# Shaping a nanobody against the glucose transporter's EIIB domain

A lone cysteine sits in a loop of the target, followed by an isoleucine and a threonine and flanked by strands. The target is the EIIB type-1 domain of the glucose-specific PTS component EIICB from Salmonella typhimurium, and the binder is a nanobody. All structures and outcomes here are computed predictions, not laboratory measurements.

Target sequence: SEMAPALVAAFGGKENITNLDACITRLRVSVADVAKVDQAGLKKLGAAGVVVAGSGVQAIFGTKSDNLKTEMDEYIRNS

Starting nanobody: EVQLVESGGRLVRTGGSLRLSCAASGDIGNIAITGWFRQAPGKEREVVAEIARASPRVWHADFVKGRFTISRDNAKNTVYLQMNSLKPEDTAVYYCAALLQNYDGLFYEHWGQGTQVTVSS

The two are predicted to dock like this:
């Protein structure tokens, strides 16, 4: 639960996140401005890798990705 | 060791349908997730869909949502990709891959050899 605010900040804040999804192995986040994404911060938060393609950012958290997405959704909704 | 064999790729017309199969053999009890990937010439390999072995969890990429469906038949140790409303952009080699539960759950470790899908006008 402490991770959700940090993850949202690392993607550049809730206003930078245009779509928040997760496959079974990765967070899959669309962003308005890729330059605002703190890729090193995502790795410090536990991502094994970060992949950027266009406005899409994939953070590799493995099978905990669904839980992280849910916590981020809740954080964004309540903030 | 796990072995994965894809089948079912062929030439189909735009708007057509096709079902791909991924038959798993060997030490399959350790498979946690099976995924379908595709790679068009000159493009990076991309994930199309994923299915968990031990739960109902599935995922489909947005570019195939509503058109492709991943499923499994545990009795046959086979994972399927039903492909409907095919477009020329779906032309690619399709691969299945397995992520094993004895690893961190981060990377797919075993890959099939691929099956070619070609969608014509």
């Amino acid at each position: 639960s402490e991770m959700a605010p940090a993850l949202v900040a690392a993607f550049g804040g809730k206003e930078n996140i245009t779509n928040l999804d997760a496959c079974i192995t990765r967070l899959r986040v669309s962003v308005a401005d890729v330059a605002k994404v703190d890729q090193a911060g995502l790795k410090k938060l536990g991502a094994a890798g970060v992949v950027v393609a266009g406005s899409g950012v994939q953070a590799i958290f493995g099978t905990k990705s669904d839980n992280l997405k849910t916590e981020m959704d809740e954080y964004i909704r309540n903030s | 060791e796990v072995q994965l064999v894809e089948s079912g790729g062929r030439l189909v017309r735009t708007g057509g349908s096709l079902r791909l199969s991924c038959a798993a053999s060997g030490d399959i009890g350790n498979i946690a997730i099976t995924g379908w990937f595709r790679q068009a010439p000159g493009k990076e390999r991309e994930v199309v869909a994923e299915i968990a072995r031990a739960s109902p969890r599935v995922w489909h990429a947005d570019f195939v949502k509503g058109r492709f469906t991943i499923s499994r038949d545990n009795a046959k140790n086979t994972v399927y990709l039903q492909m409907n409303s095919l477009k020329p952009e779906d032309t690619a080699v399709y691969y299945c891959a397995a992520l094993l539960q004895n690893y961190d759950g981060l990377f797919y470790e075993h890959w099939g050899q691929g099956t070619q899908v070609t969608v014509s006008s």

Numbering runs sequentially along each chain, without an antibody scheme. Target residues are always marked as such, and all others are the binder's. Each candidate is built on the baseline, the best design so far, and compared with it.

## CDR1 and CDR3 against the target's loops

Candidate 1 combines I33->S and G105->N. In CDR1, I33 rests against target I24, while G105 in CDR3 grazes target T25, G62 and T63. After these mutations, the binder is predicted to hold on far more loosely than the baseline does. It cannot be placed reliably on the target. Lost hydrophobic contact or lost glycine flexibility could be responsible.

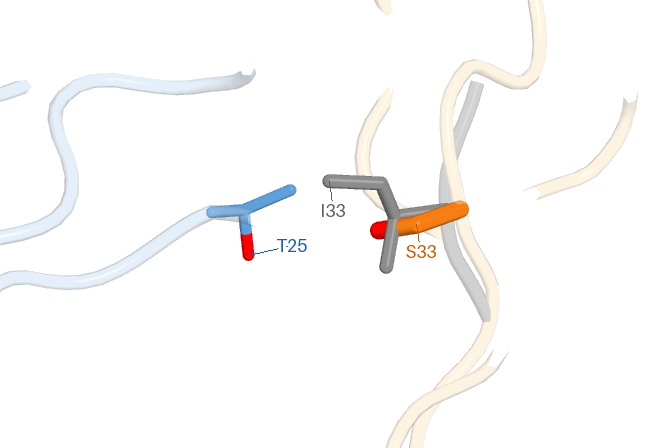
I33->S near target T25, with the old binder laid onto the new pose; old side chains are gray, new ones orange and target residues blue. These views use one predicted model apiece and draw its polar contacts as dashes; some don't hold up in repeat predictions, and the text doesn't count them.

Candidate 2 carries I33->V and L106->V. I33 touches target I24, and L106 lies against target A48 and I60. As a result, a great deal of predicted affinity is gained, and this becomes the baseline. V33 still meets target I24, and V106 moves to target G62. E50 and Y108 settle against target T25, G105 forms a backbone hydrogen bond with target T63, and D62 no longer sits near the like charge of target D21. The smaller hydrophobic side chains may allow closer seating, though neither can be credited alone.

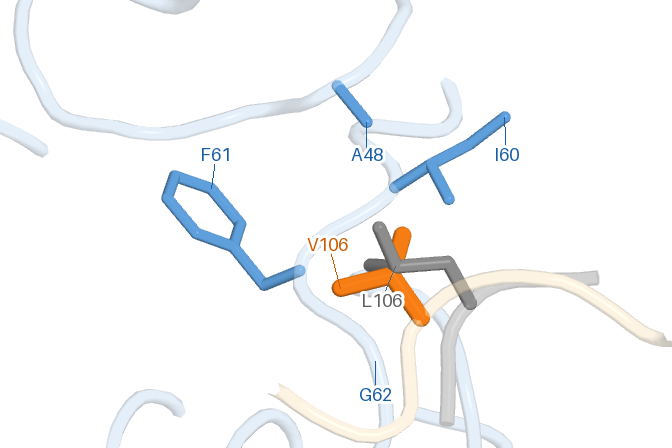
L106->V with target A48, I60, F61 and G62.

Candidate 3 makes D104->Y, V106->I and Y108->S in CDR3. D104 has no stable partner, V106 touches target G62, and Y108 touches target T25. The modelled interaction is essentially unaffected, so the baseline stays. None of the new residues keeps a contact, and the binder shifts. Framework F37 and E44 reach target R26 and A53 respectively, while R57 loses its salt bridge to target D66 and G105 its backbone bond. Gains and losses seem to cancel.

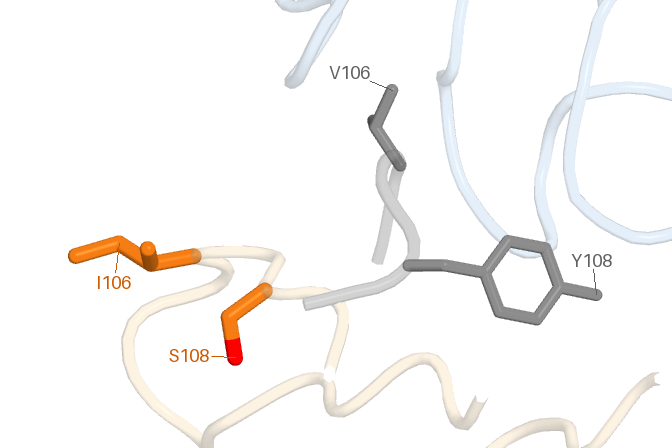
V106->I and Y108->S, with the old binder laid onto the new pose.

## CDR2 at the cysteine loop

Candidate 4 pairs N30->S with A52->T. N30 makes no lasting contact, and A52 only brushes target I24. The binder bearing them is predicted to engage the target far less tightly than the baseline does. T52 and W59 now press on target I24, but E50 loses its packing against target T25, and R57 lets go of target A22 and I24. The branched threonine may crowd its neighbors in this pose.

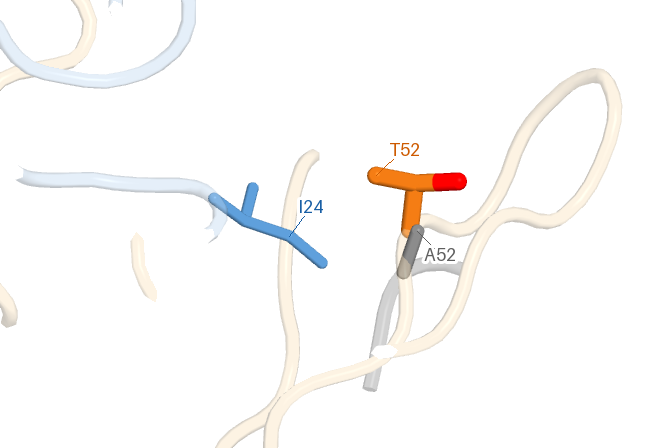
A52->T beside target I24.

Candidate 5 introduces E50->I and W59->L. E50 lies along target C23, I24 and T25, hydrogen bonding to that isoleucine's backbone and to the threonine. W59 covers target C23 and R28. After the change, the computed hold is far looser than the baseline's, and no dependable pose emerges. An isoleucine side chain cannot accept hydrogen bonds, and leucine offers less surface than tryptophan, so either loss may matter.

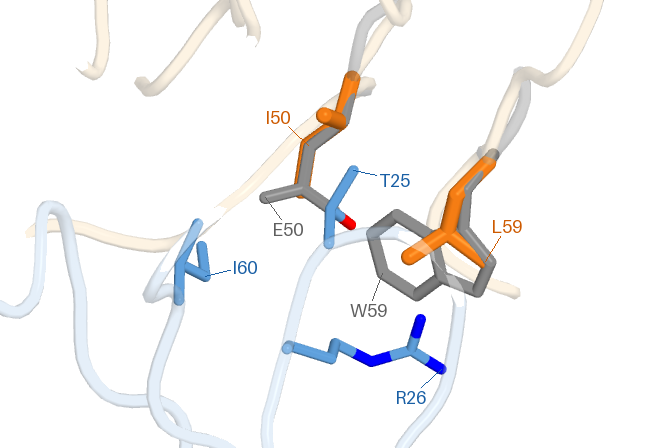
E50->I and W59->L with target T25, R26 and I60, the old binder overlaid on the new pose.

Candidate 6 replaces the same two partners of the cysteine loop, through E50->V and W59->F. Much predicted affinity is lost as a result, and the binder's placement is again uncertain. An aromatic ring at 59 is apparently not enough when the glutamate is also gone.

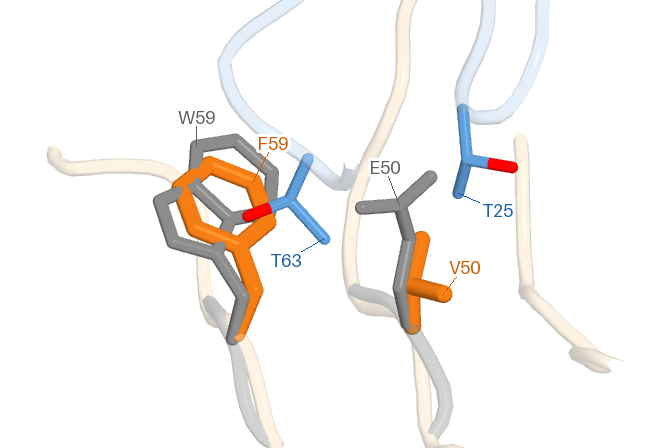
E50->V and W59->F with target T25 and T63, the old binder overlaid on the new pose.

## CDR3 and the flanks of the site

Candidate 7 joins N30->S, at a position with no steady contact, to V106->I, where valine touches target G62. The predicted interaction is about unchanged, and the baseline stays. I106 reaches target A48, L99 meets target T25, and the D104 backbone bonds to target T63, all without evident benefit. Since S30 is tolerated here, T52 looks the likelier cause of candidate 4's loss.

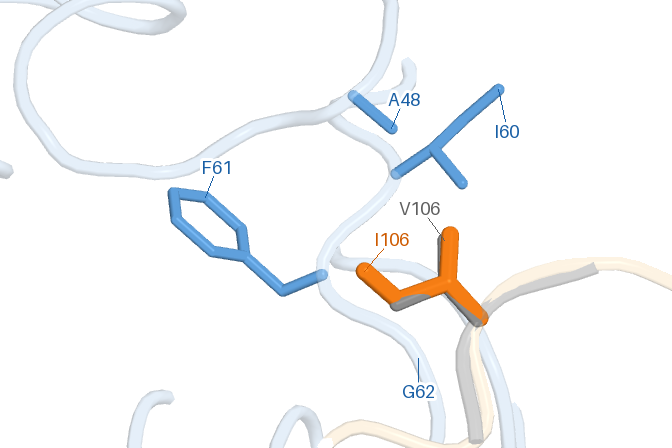
V106->I with target A48, I60, F61 and G62.

Candidate 8 has W59->Q and G105->Y. W59 lies over target C23 and R28, and G105 bonds backbone to backbone with target T63. This binder is expected to engage far less tightly than the baseline. It finds no convincing pose even with E50 present, which could reflect the missing indole ring or the new bulk at 105.

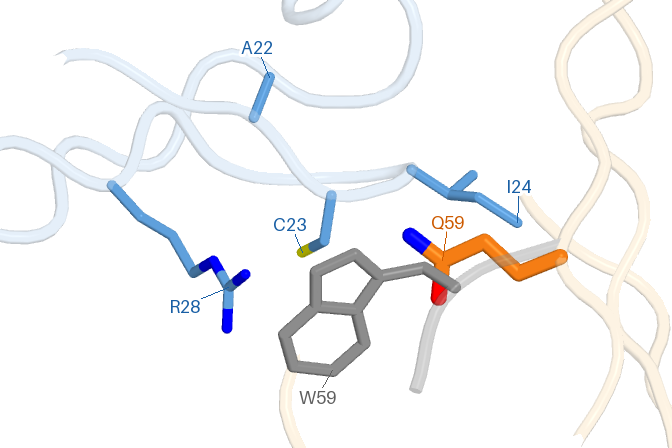
W59->Q with target A22, C23, I24 and R28.

Candidate 9 makes G105->R and Y108->T, replacing partners of target T63 and T25 respectively. Afterward, the modelled binder holds on about as tightly as the baseline, which is kept. R105 sits near the like charge of target K64, T108 has no steady contact, and the pose shifts to bring in the framework as in candidate 3. Both candidates shrink Y108, suggesting that this permits the shift. Position 105 can evidently take bulk in this setting, which casts more suspicion on the loss of W59 in candidate 8.

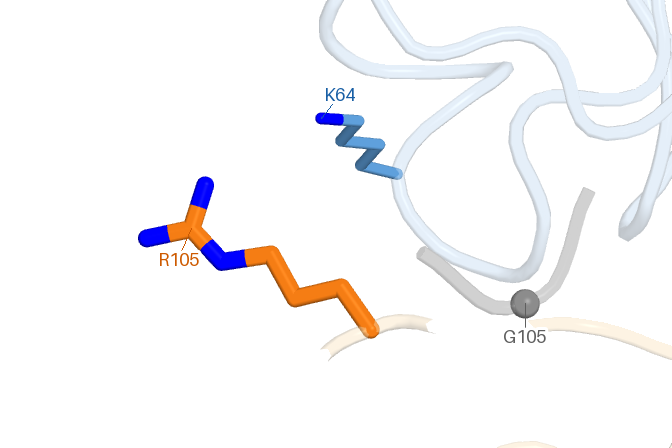
G105->R near target K64, with the old binder laid onto the new pose.

Candidate 10 combines V58->T, D104->Y and F107->L. Of the old residues only F107 has a stable partner, target A48. Predicted affinity is gained, and all three mutations enter the baseline. L107 keeps that contact, T58 grazes target I24, and Y104 has no steady partner. Elsewhere, L99 meets target T25 and V106 meets target F61. Leucine may help CDR3 settle, but the three effects cannot be separated.

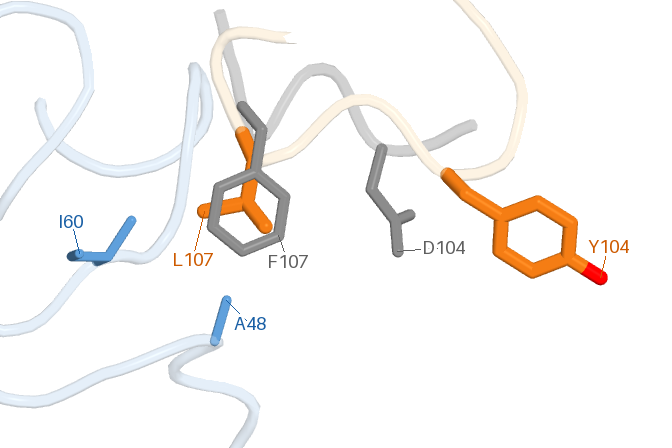
F107->L and D104->Y with target A48 and I60.

## Around target I24

Candidate 11 brings together A52->T and Y108->S. A52 brushes target I24, and Y108 leans on target T25. The predicted interaction benefits, making this the baseline. T52 presses on target I24, S108 makes no lasting contact, and the pose shifts. Framework F37, E44 and V47 meet target R26, A53 and C23 respectively, while R57 gives up its bonds to target A22 and D66. Compare candidate 4: the same threonine probably fits better once the binder has shifted, though the baseline has also changed in between.

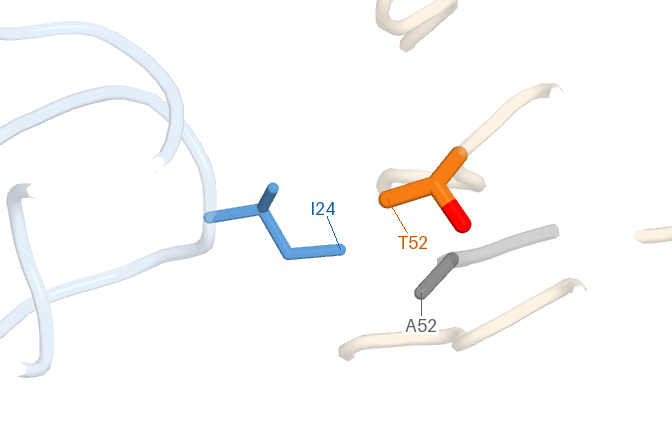
A52->T next to target I24.

Candidate 12 carries G29->F, T52->G and T58->R. G29 has no stable partner, while target I24 is touched firmly by T52 and lightly by T58. This binder is predicted to engage less tightly than the baseline. F29 finds no partner, G52 and R58 only skim target I24, and V47 leaves target C23, although R57 regains its salt bridge. Lost packing at 52 is a plausible cause.

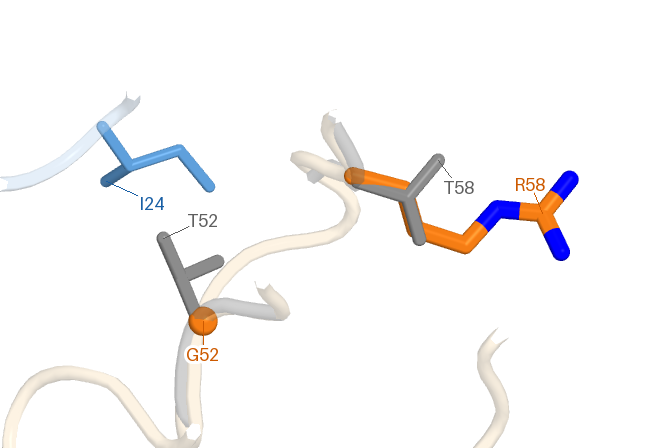
T52->G and T58->R beside target I24.

## The rim of the interface

Candidate 13 makes A32->E and Q101->R, at positions without steady target contacts. After these mutations, the binder is predicted to hold on slightly more tightly, and it becomes the baseline. E32 just reaches target T63, and R101 has no stable partner. The contacts do not explain this small gain.

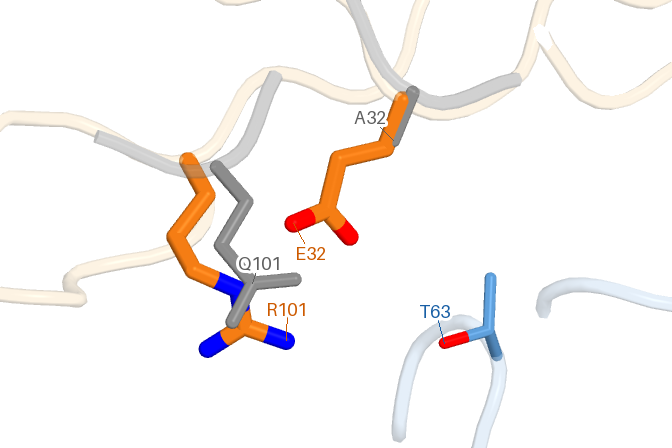
A32->E and Q101->R with target T63.

Candidate 14 introduces A54->D, P56->S and Y103->P, also at positions without lasting contacts. Computed affinity is neither gained nor lost to any clear degree, so the baseline stays. The new residues find no partners, though R57 bonds to the backbone of target T63 and L99 meets target I60. These positions probably tolerate change because they lie outside the contact surface.

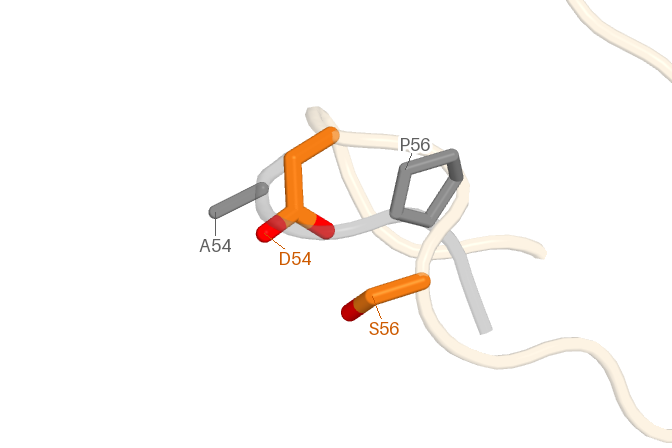
A54->D and P56->S in the binder.

## The whole interface

Candidate 13 is the best design overall, with a confidently modelled interface and far better predicted binding than the start. It carries A32->E, I33->V, A52->T, V58->T, Q101->R, D104->Y, L106->V, F107->L and Y108->S.

Final sequence: EVQLVESGGRLVRTGGSLRLSCAASGDIGNIEVTGWFRQAPGKEREVVAEITRASPRTWHADFVKGRFTISRDNAKNTVYLQMNSLKPEDTAVYYCAALLRNYYGVLSEHWGQGTQVTVSS

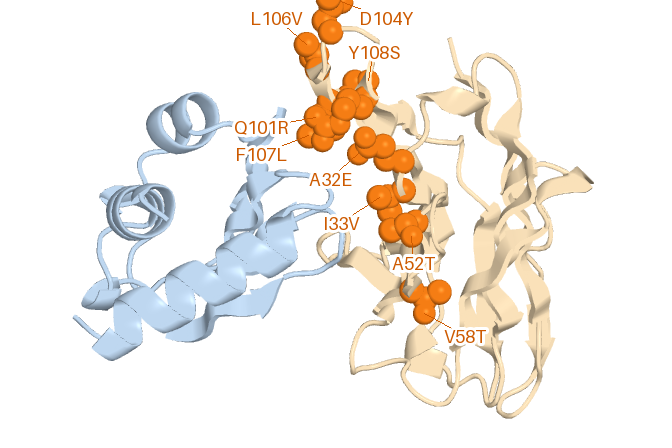
The final complex, with the target pale blue, the binder pale orange and side chains that differ from the start as orange spheres.

The predictions favor a binder that encloses target C23, I24 and T25. Glutamate at 50 hydrogen bonds to this loop, tryptophan at 59 spans the loop and target R28, and V33 and L99 add aliphatic packing. Threonine at 52 is favored alongside a small residue at 108, in a pose that brings framework F37, E44 and V47 onto the target. In CDR3, modest aliphatic side chains at 106 and 107 accompany the gains. L107 ends up against target F61, while the acidic E109 pairs with target R26.

The predictions argue against replacing E50 and W59 together, and against polar replacements at 33 or 59 combined with a larger residue at 105. They also disfavor the variants with threonine at 52 while Y108 remains, or glycine there once the pose has shifted. Because every candidate changes several residues, these preferences apply most securely to combinations.